Engineer: The target is the molybdopterin synthase sulfur carrier subunit from a Schekmanbacteria bacterium.

Target sequence: MTLKILYFAAIREKLGKKSEEITAREGETVGDLMKRLSEKYEIVAQMEKTLMVAVNKEYRDNSYLLKDGDEVALIPPVSGGQ

Starting minibinder: MTLEERIAIERERKINVAYKHLAKLMNLQKEALQARRAGDTKKAARVSAKARVQRDKYDAATKDYDDFEEEVDKLQ

Here is the predicted structure of the unmutated complex.
């Protein structure tokens, strides 16, 4: 199955890309995906504990089962006062 | 300041607006979920209504960004 990953803030800046399409195995969860992205990108690993994940604009936790065509946004914490 | 620099600055501003709306939407959805799990149906309904408004703001910011990139593509 294919996923579209959206990157924001420091992650987007560090990676130099807004989004990425990746191939995922059937049965992959948000937690599985985050582990793979953390292994691929140090910035994701550094922020893993503070990131929120949205799937198709909905807040999801690590147990959520991903589907073909899901849009997965990695959302760093927002700085105060902005 | 060059046109390309002005475009890059405006692009980052629009992306940041969308990002902030999405982050607020996620926080509201998380709060609504927590209220539902606690059985506080009045709070869950109130927070969900705020989340719907925030989703509209995110959708509008995304459309604004998409329209901006379409205009930029016409220059190239």
């Amino acid at each position: 199955m294919t996923l579209k990953i959206l990157y924001f803030a420091a992650i987007r800046e560090k990676l130099g890309k807004k989004s990425e399409e990746i191939t995922a195995r059937e049965g992959e969860t948000v937690g599985d995906l985050m582990k793979r992205l953390s292994e691929k990108y140090e910035i994701v690993a550094q922020m893993e504990k503070t990131l929120m994940v949205a799937v198709n604009k909905e807040y999801r936790d690590n147990s959520y089962l991903l589907k073909d065509g899901d849009e997965v946004a990695l959302i760093p914490p927002v700085s105060g006062g902005q | 300041m060059t046109l390309e620099e002005r475009i890059a600055i405006e692009r980052e501003r629009k992306i940041n607006v969308a990002y902030k709306h999405l982050a607020k939407l996620m926080n509201l959805q998380k709060e609504a979920l927590q209220a539902r799990r606690a059985g506080d149906t009045k709070k869950a309904a109130r927070v969900s209504a705020k989340a719907r408004v925030q989703r509209d703001k995110y959708d509008a910011a995304t459309k604004d960004y998409d329209d901006f990139e379409e205009e930029v593509d016409k220059l190239q």

Analyst: Every structure and binding outcome here is a computational prediction, not an assay measurement.

Engineer: What is the verdict on the binder mutation K20L?

Analyst: Neutral, as predicted. On the binder's first helix, lysine and leucine both rest against target V78, so the charge seems to matter little. The starting design stays.

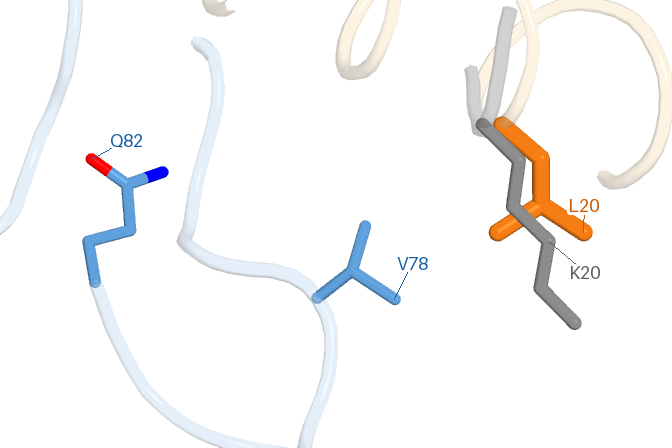
K20L near target V78 and Q82, with the old side chain gray, the new one orange and target residues blue. The close-ups each come from a single predicted structure, whose polar contacts are dashed; a bond that most other predictions lack is treated as absent in the text.

Engineer: Is the Q29F/K30R/Y65E variant predicted to bind more strongly?

Analyst: No, it appears to bind far more weakly. Binder Q29 hydrogen-bonds to target E58 and the backbone of K57 and Y59; phenylalanine only lies against E58 and Y59. Binder R30 keeps target Y59 and adds M52, while E65, on the second helix, loses target K18. The lost hydrogen bonds may matter, but no mutation is isolated.

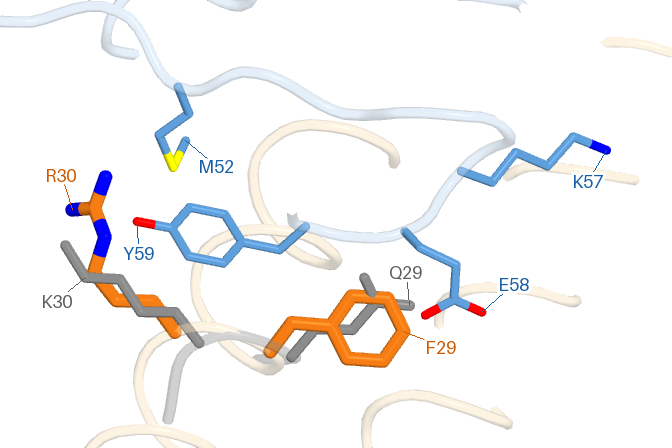
Q29F/K30R with target M52, K57, E58 and Y59.

Engineer: Can K30E be regarded as beneficial for engaging the target?

Analyst: No, it is predicted to be very detrimental. Binder K30 lies against target Y59, and with glutamate the binder has no reliable placement. A long, positive side chain probably suits that aromatic ring better than a shorter, negative one.

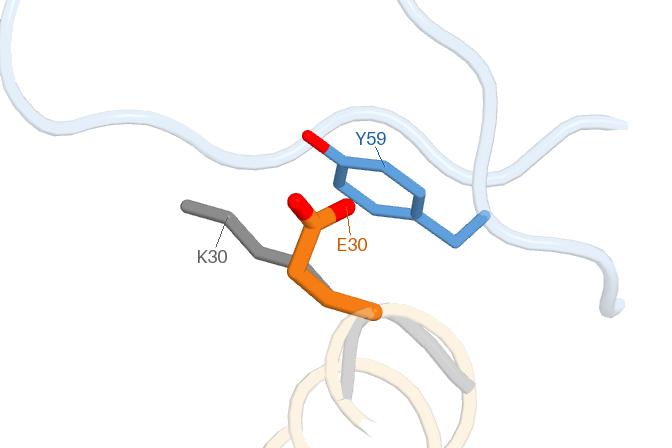
K30E laid onto the earlier design's pose, beside target Y59.

Engineer: If the starting design acquires L22I, which way would binding move?

Analyst: Upward, the predictions suggest. Both side chains sit on the first helix against target F8 and I75, so the contacts alone don't explain the gain. Isoleucine branches closer to the backbone and may fit this hydrophobic patch better. L22I is carried forward in the best design so far.

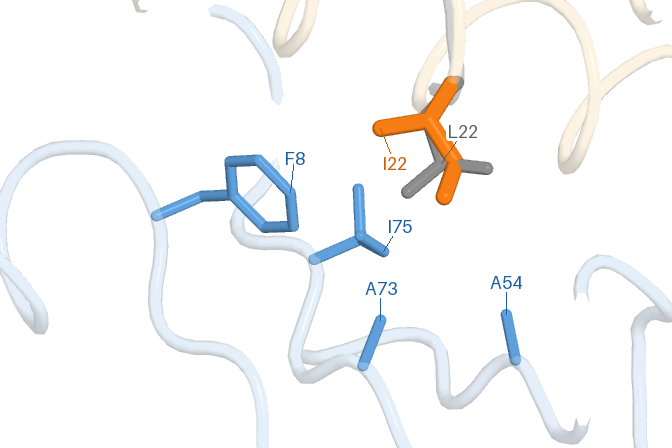
L22I among target F8, A54, A73 and I75.

Engineer: What is the verdict on adding E12D/Y19L/Q29N?

Analyst: Strongly detrimental in the prediction, with no dependable bound structure. Binder E12 normally forms a salt bridge with target R12. Binder Y19 nestles against target F8, A9, P76 and V78 and hydrogen-bonds to the backbone of P76, P77 and V78. Leucine lacks that hydroxyl, and the shorter D12 and N29 may not reach their partners.

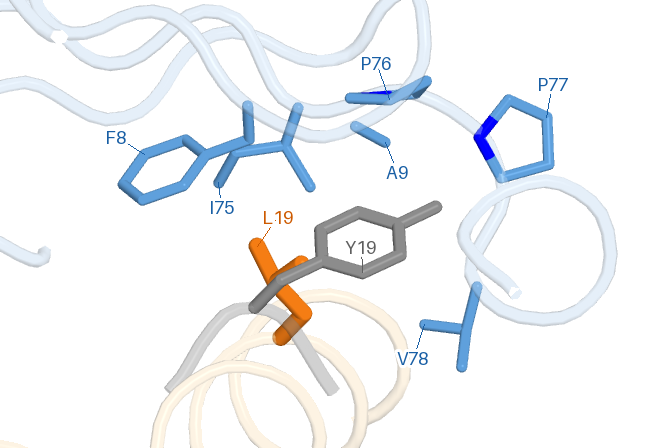
Y19L with target F8, A9 and I75 through V78.

Engineer: Is I22S/L25F/D59N predicted to strengthen binding?

Analyst: No, binding looks much weaker, and the binder's position is uncertain. Serine puts a small polar group where binder I22 meets target F8 and I75. Phenylalanine enlarges binder L25, which only grazes target K57, and asparagine removes the charge that pairs binder D59 with that lysine. Any of these could contribute.

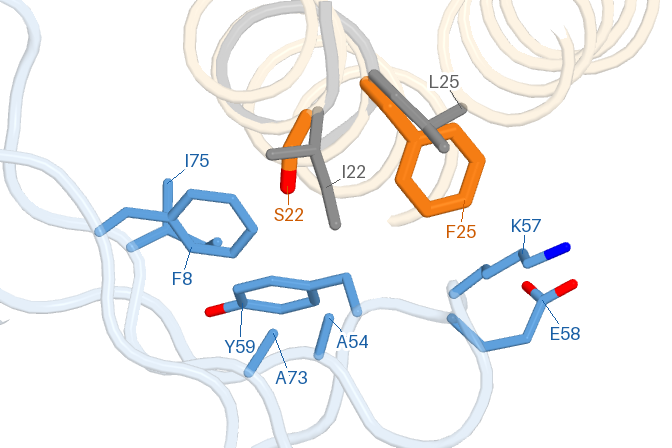
I22S/L25F overlaid on the earlier pose, with target F8, K57 and I75.

Engineer: Can Q29R be counted as beneficial?

Analyst: No, a large loss is predicted, and no convincing complex emerges. Glutamine's amide bonds to the target's K57 to Y59 loop. Arginine might seem a good partner for target E58, but its length and geometry probably suit that backbone poorly.

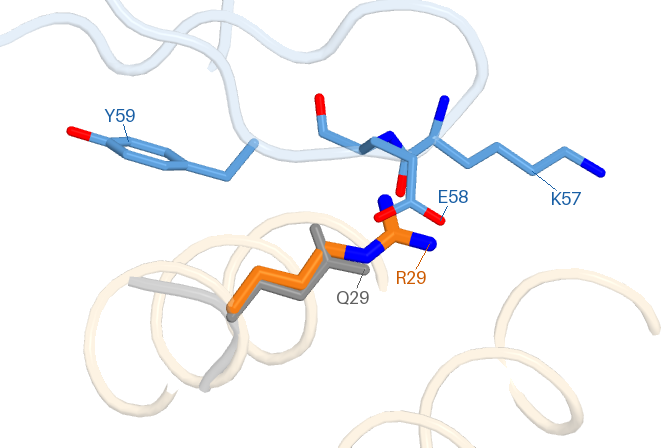
Q29R overlaid on the earlier pose, with target K57, E58 and Y59.

Engineer: Suppose the best design so far acquires A23S/K30P/D59N. Where does binding go?

Analyst: Sharply downward, by prediction, leaving the new contacts unclear. Binder A23 only brushes target M52, I75 and V78, a nonpolar setting for serine. Proline removes the lysine resting on target Y59 and may distort the first helix, while N59 cannot keep the salt bridge to target K57.

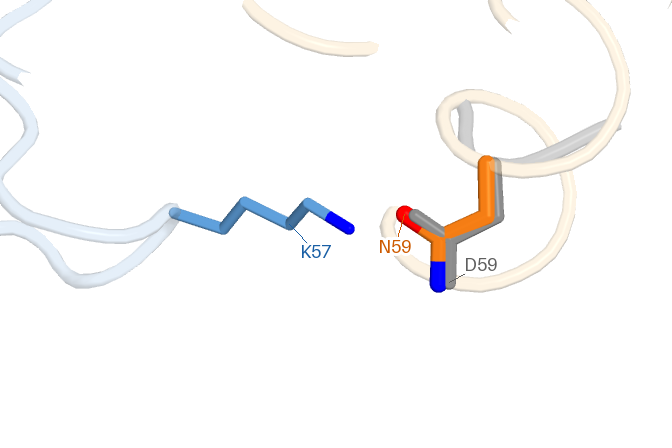
D59N laid onto the earlier pose, beside target K57.

Engineer: And the verdict on L25Y/Q29E/D59W?

Analyst: Very detrimental to predicted binding, with no trustworthy docked arrangement. All three positions face target K57. Tyrosine and tryptophan may crowd it, tryptophan forfeits the salt bridge, and glutamate brings a negative charge near target E58 while lacking glutamine's hydrogen-bond donor. Their effects can't be separated.

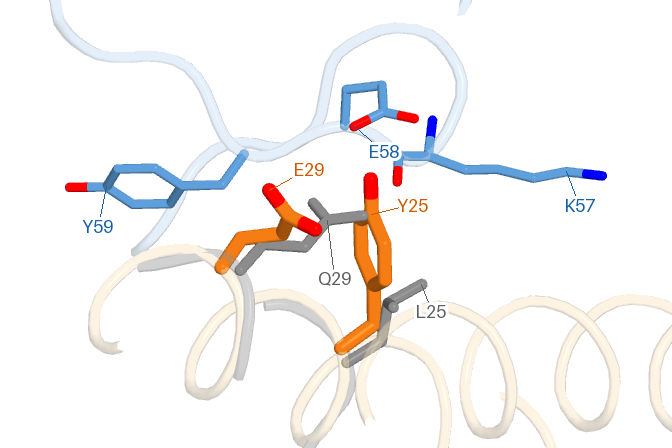
Q29E/L25Y superimposed on the earlier pose, with target K57, E58 and Y59.

Engineer: Is the Y19D/I22A/A23E variant expected to bind more tightly?

Analyst: No, it is expected to bind far more weakly. Binder D19 keeps target A9 and pairs with R12, but loses tyrosine's backbone bonds. Binder A22 keeps target F8 and loses I75. Binder E23 gains target P77 and V78, including a backbone hydrogen bond, apparently too little compensation. Binder E12 also loses its salt bridge.

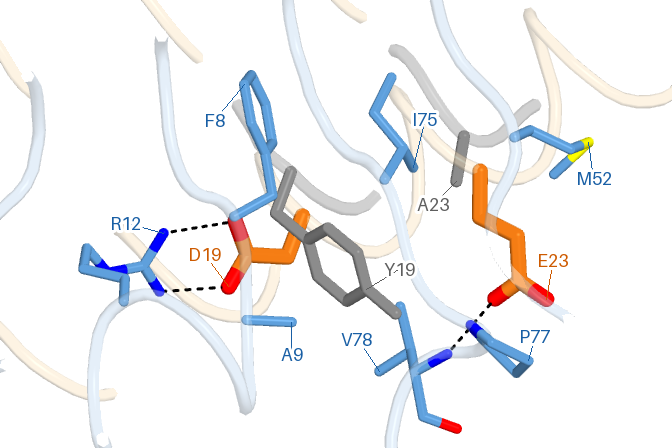
Y19D/A23E with target F8, A9, R12, P77 and V78.

Engineer: Can E12K/Q29K/Y58H be regarded as helpful?

Analyst: No, it is computed to be very harmful, and the binder cannot be placed with confidence. Binder K12 would face the like-charged target R12, K29 replaces the amide that bonds to the target loop, and histidine shrinks the second-helix ring lying against target K57. Each is a plausible cost.

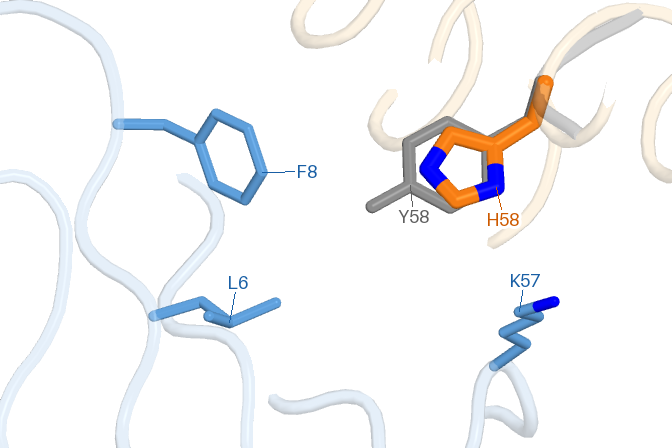
Y58H overlaid on the earlier pose, with target L6, F8 and K57.

Engineer: With A23V alone, which direction would binding take?

Analyst: Steeply downward, according to the prediction. Valine still only skims target M52, I75 and V78, now also P76, while binder N27 loses target M52. These small changes hardly explain so large a drop. Valine may be too bulky here, or less favorable to the helix.

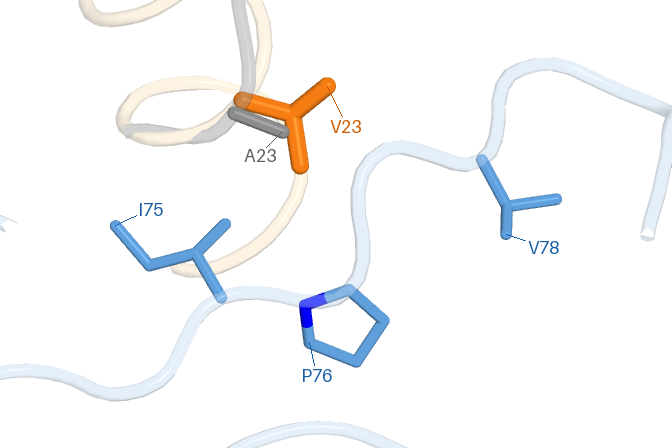
A23V beside target I75, P76 and V78.

Engineer: What is the verdict on Y19D by itself?

Analyst: Severely detrimental, as modelled. Aspartate keeps target A9 but gives up F8 and the P76 to V78 loop. It forms a salt bridge with target R12, while binder E12 and I15 lose that arginine. The new charge pair seems a poor trade for tyrosine's packing and hydrogen bonds.

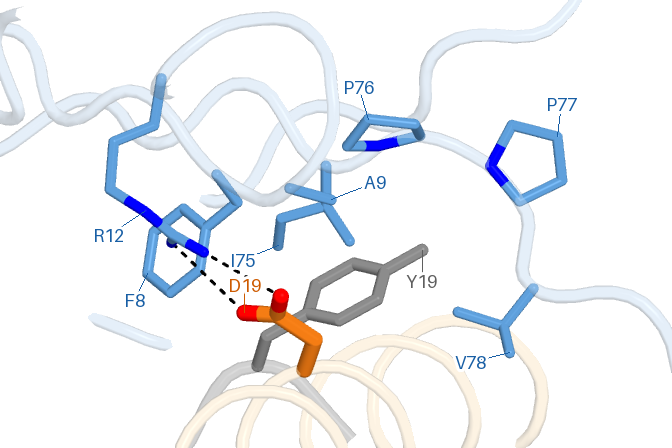
Y19D with target F8, A9, R12 and I75 through V78.

Engineer: Is Y19S predicted to bind more strongly?

Analyst: No, it appears much weaker, with no well-defined complex. Serine retains a hydroxyl, but without the ring it presumably can neither cover target F8 nor reach the backbone around P76 and P77.

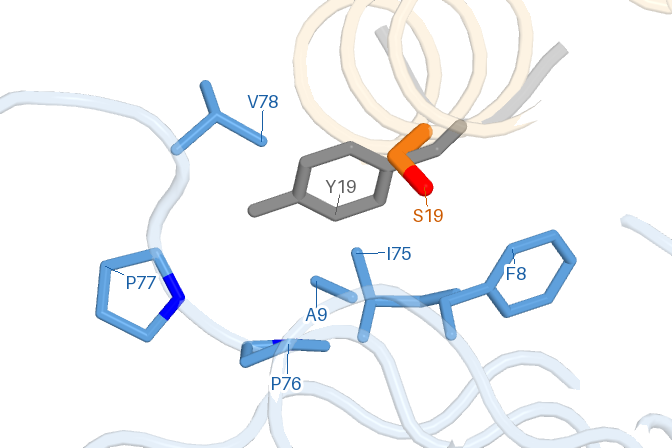
Y19S with target F8, A9 and I75 through V78.

Engineer: Can I15Y/M26L/R55L be regarded as beneficial?

Analyst: Yes, it is predicted to be beneficial. On the first helix, I15 touches only target R12; tyrosine adds F8, K18 and a hydrogen bond to the backbone of Y7. Binder L26 keeps target M52, A54, Y59 and I75 but drops E58. On the second helix, L55 still leans on target K57, without arginine's backbone bond there or its salt bridge to E58.

Elsewhere, binder Y19 and Q29 lose their hydrogen bonds to target V78 and E58 respectively, and binder I22 leaves target F8. The wider reach of Y15 may outweigh these losses, but this round cannot credit any single mutation. All three join L22I in the best design so far.

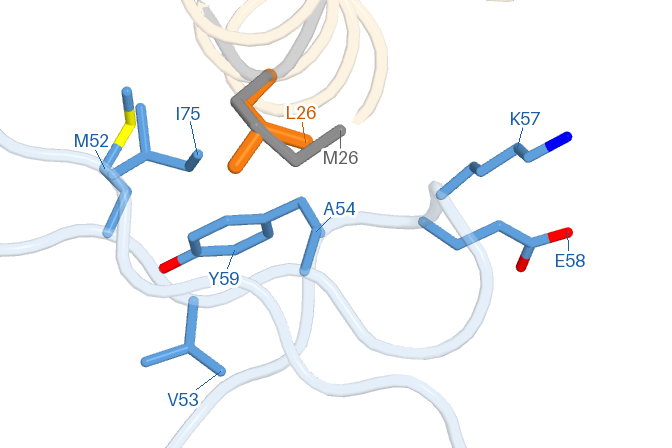
M26L among target M52, A54, E58, Y59 and I75.

Engineer: If that design acquires Y19R/A23V/Q29E, where would binding move?

Analyst: Far downward, the prediction indicates, with no reliable binding mode. Arginine replaces the ring against target F8, A9 and V78, valine adds bulk near target I75, and glutamate replaces the amide bonded to the backbone of target K57 and Y59. A23V is already unfavorable alone, though all three may contribute.

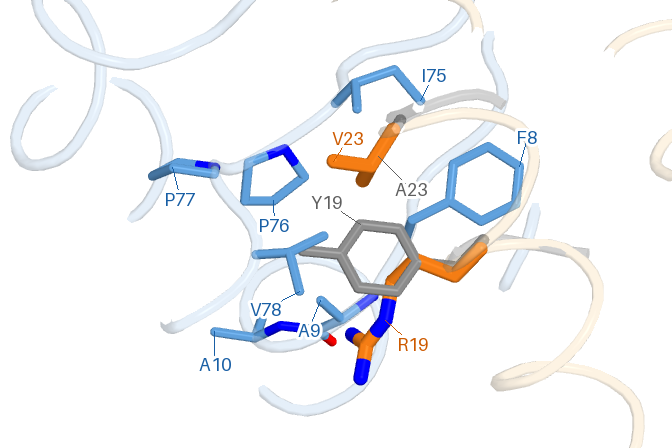
Y19R/A23V laid onto the earlier pose, with target F8, A9 and I75 through V78.

Engineer: What is the verdict on Y19M/I22W/N27M?

Analyst: Highly detrimental, by prediction. Binder M19 retains only target F8, W22 extends from target I75 to A54 and K57, and M27 stays on target M52. Binder Y15 shifts its backbone bond from target Y7 to A9, and binder R37 gains a salt bridge with target D61. The rearranged interface apparently cannot make up for what is lost.

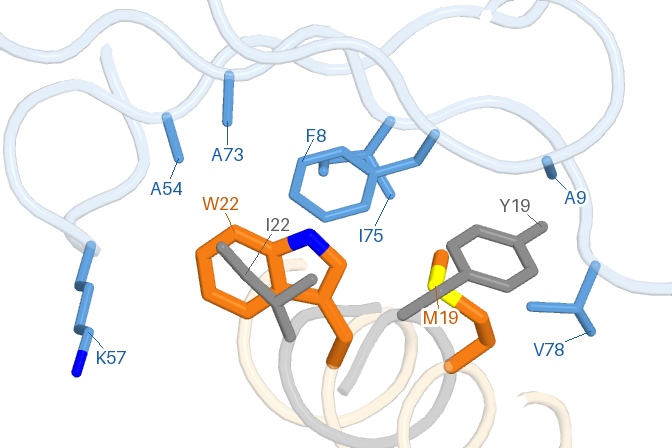
Y19M/I22W with target F8, A54, K57, I75 and V78.

Engineer: Is the E12K/Q29K/Y58R variant predicted to bind more strongly?

Analyst: No, it appears to bind far more weakly. Binder K12 and R58 find no lasting partners, giving up target R12 and K57. Binder K29 gains a salt bridge to target E58 and keeps the backbone bond to K57, but loses the one to Y59. Binder Y15 also leaves target Y7, F8 and K18, bonding to A9 instead. The cost may be spread across these sites.

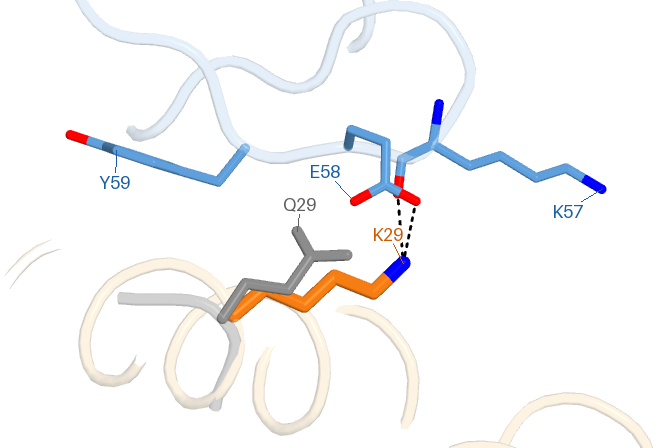
Q29K with target K57, E58 and Y59.

Engineer: Can K30V be considered beneficial?

Analyst: No, it is predicted to be very detrimental, and the bound arrangement is unresolved. Binder K30 now lies along target M52 and Y59. Valine is probably too short to do so, consistent with the loss for glutamate.

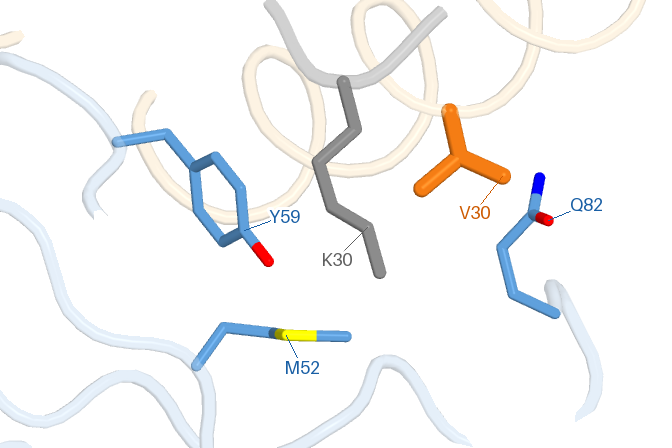
K30V with target M52, Y59 and Q82.

Engineer: Which design is best overall?

Analyst: The one carrying I15Y/L22I/M26L/R55L. It is predicted to bind far better than the start, with a confidently modelled interface.

Final sequence: MTLEERIAIERERKYNVAYKHIAKLLNLQKEALQARRAGDTKKAARVSAKARVQLDKYDAATKDYDDFEEEVDKLQ

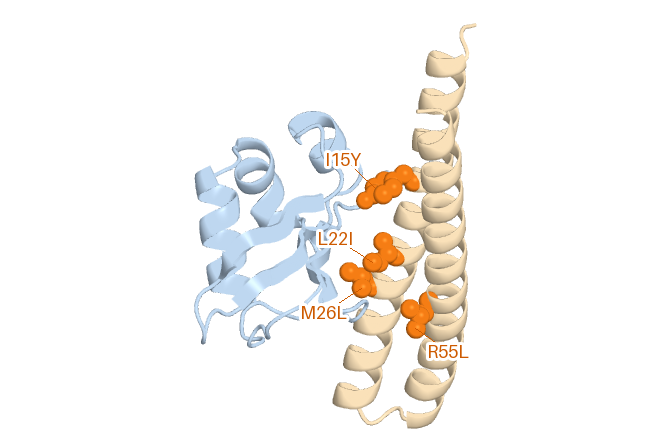
The whole final complex, with the target pale blue, the binder pale orange and the side chains changed from the start as orange spheres.

Engineer: What does this target want from a binder?

Analyst: The predictions favor a first helix that combines hydrophobic packing with hydrogen bonds to the target's loop backbones. Binder Y15 and Y19 both meet target F8, while bonding to Y7 and to P76 and P77 respectively. Branched aliphatic I22 and L26 cover the target's strand surface around I75. Binder Q29 supplies a neutral amide for the target's K57 to Y59 loop, and K30 a long side chain over target Y59. At the edges, acidic binder E12 and D59 pair with target R12 and K57, and binder L55 and Y58 flank that lysine, although these positions, like 15 and 26, change only in combinations.

The predictions argue against shrinking binder Y19, enlarging A23, shortening K30 or exchanging Q29 for a charged residue. A new salt bridge does not appear to repay lost packing and backbone hydrogen bonds.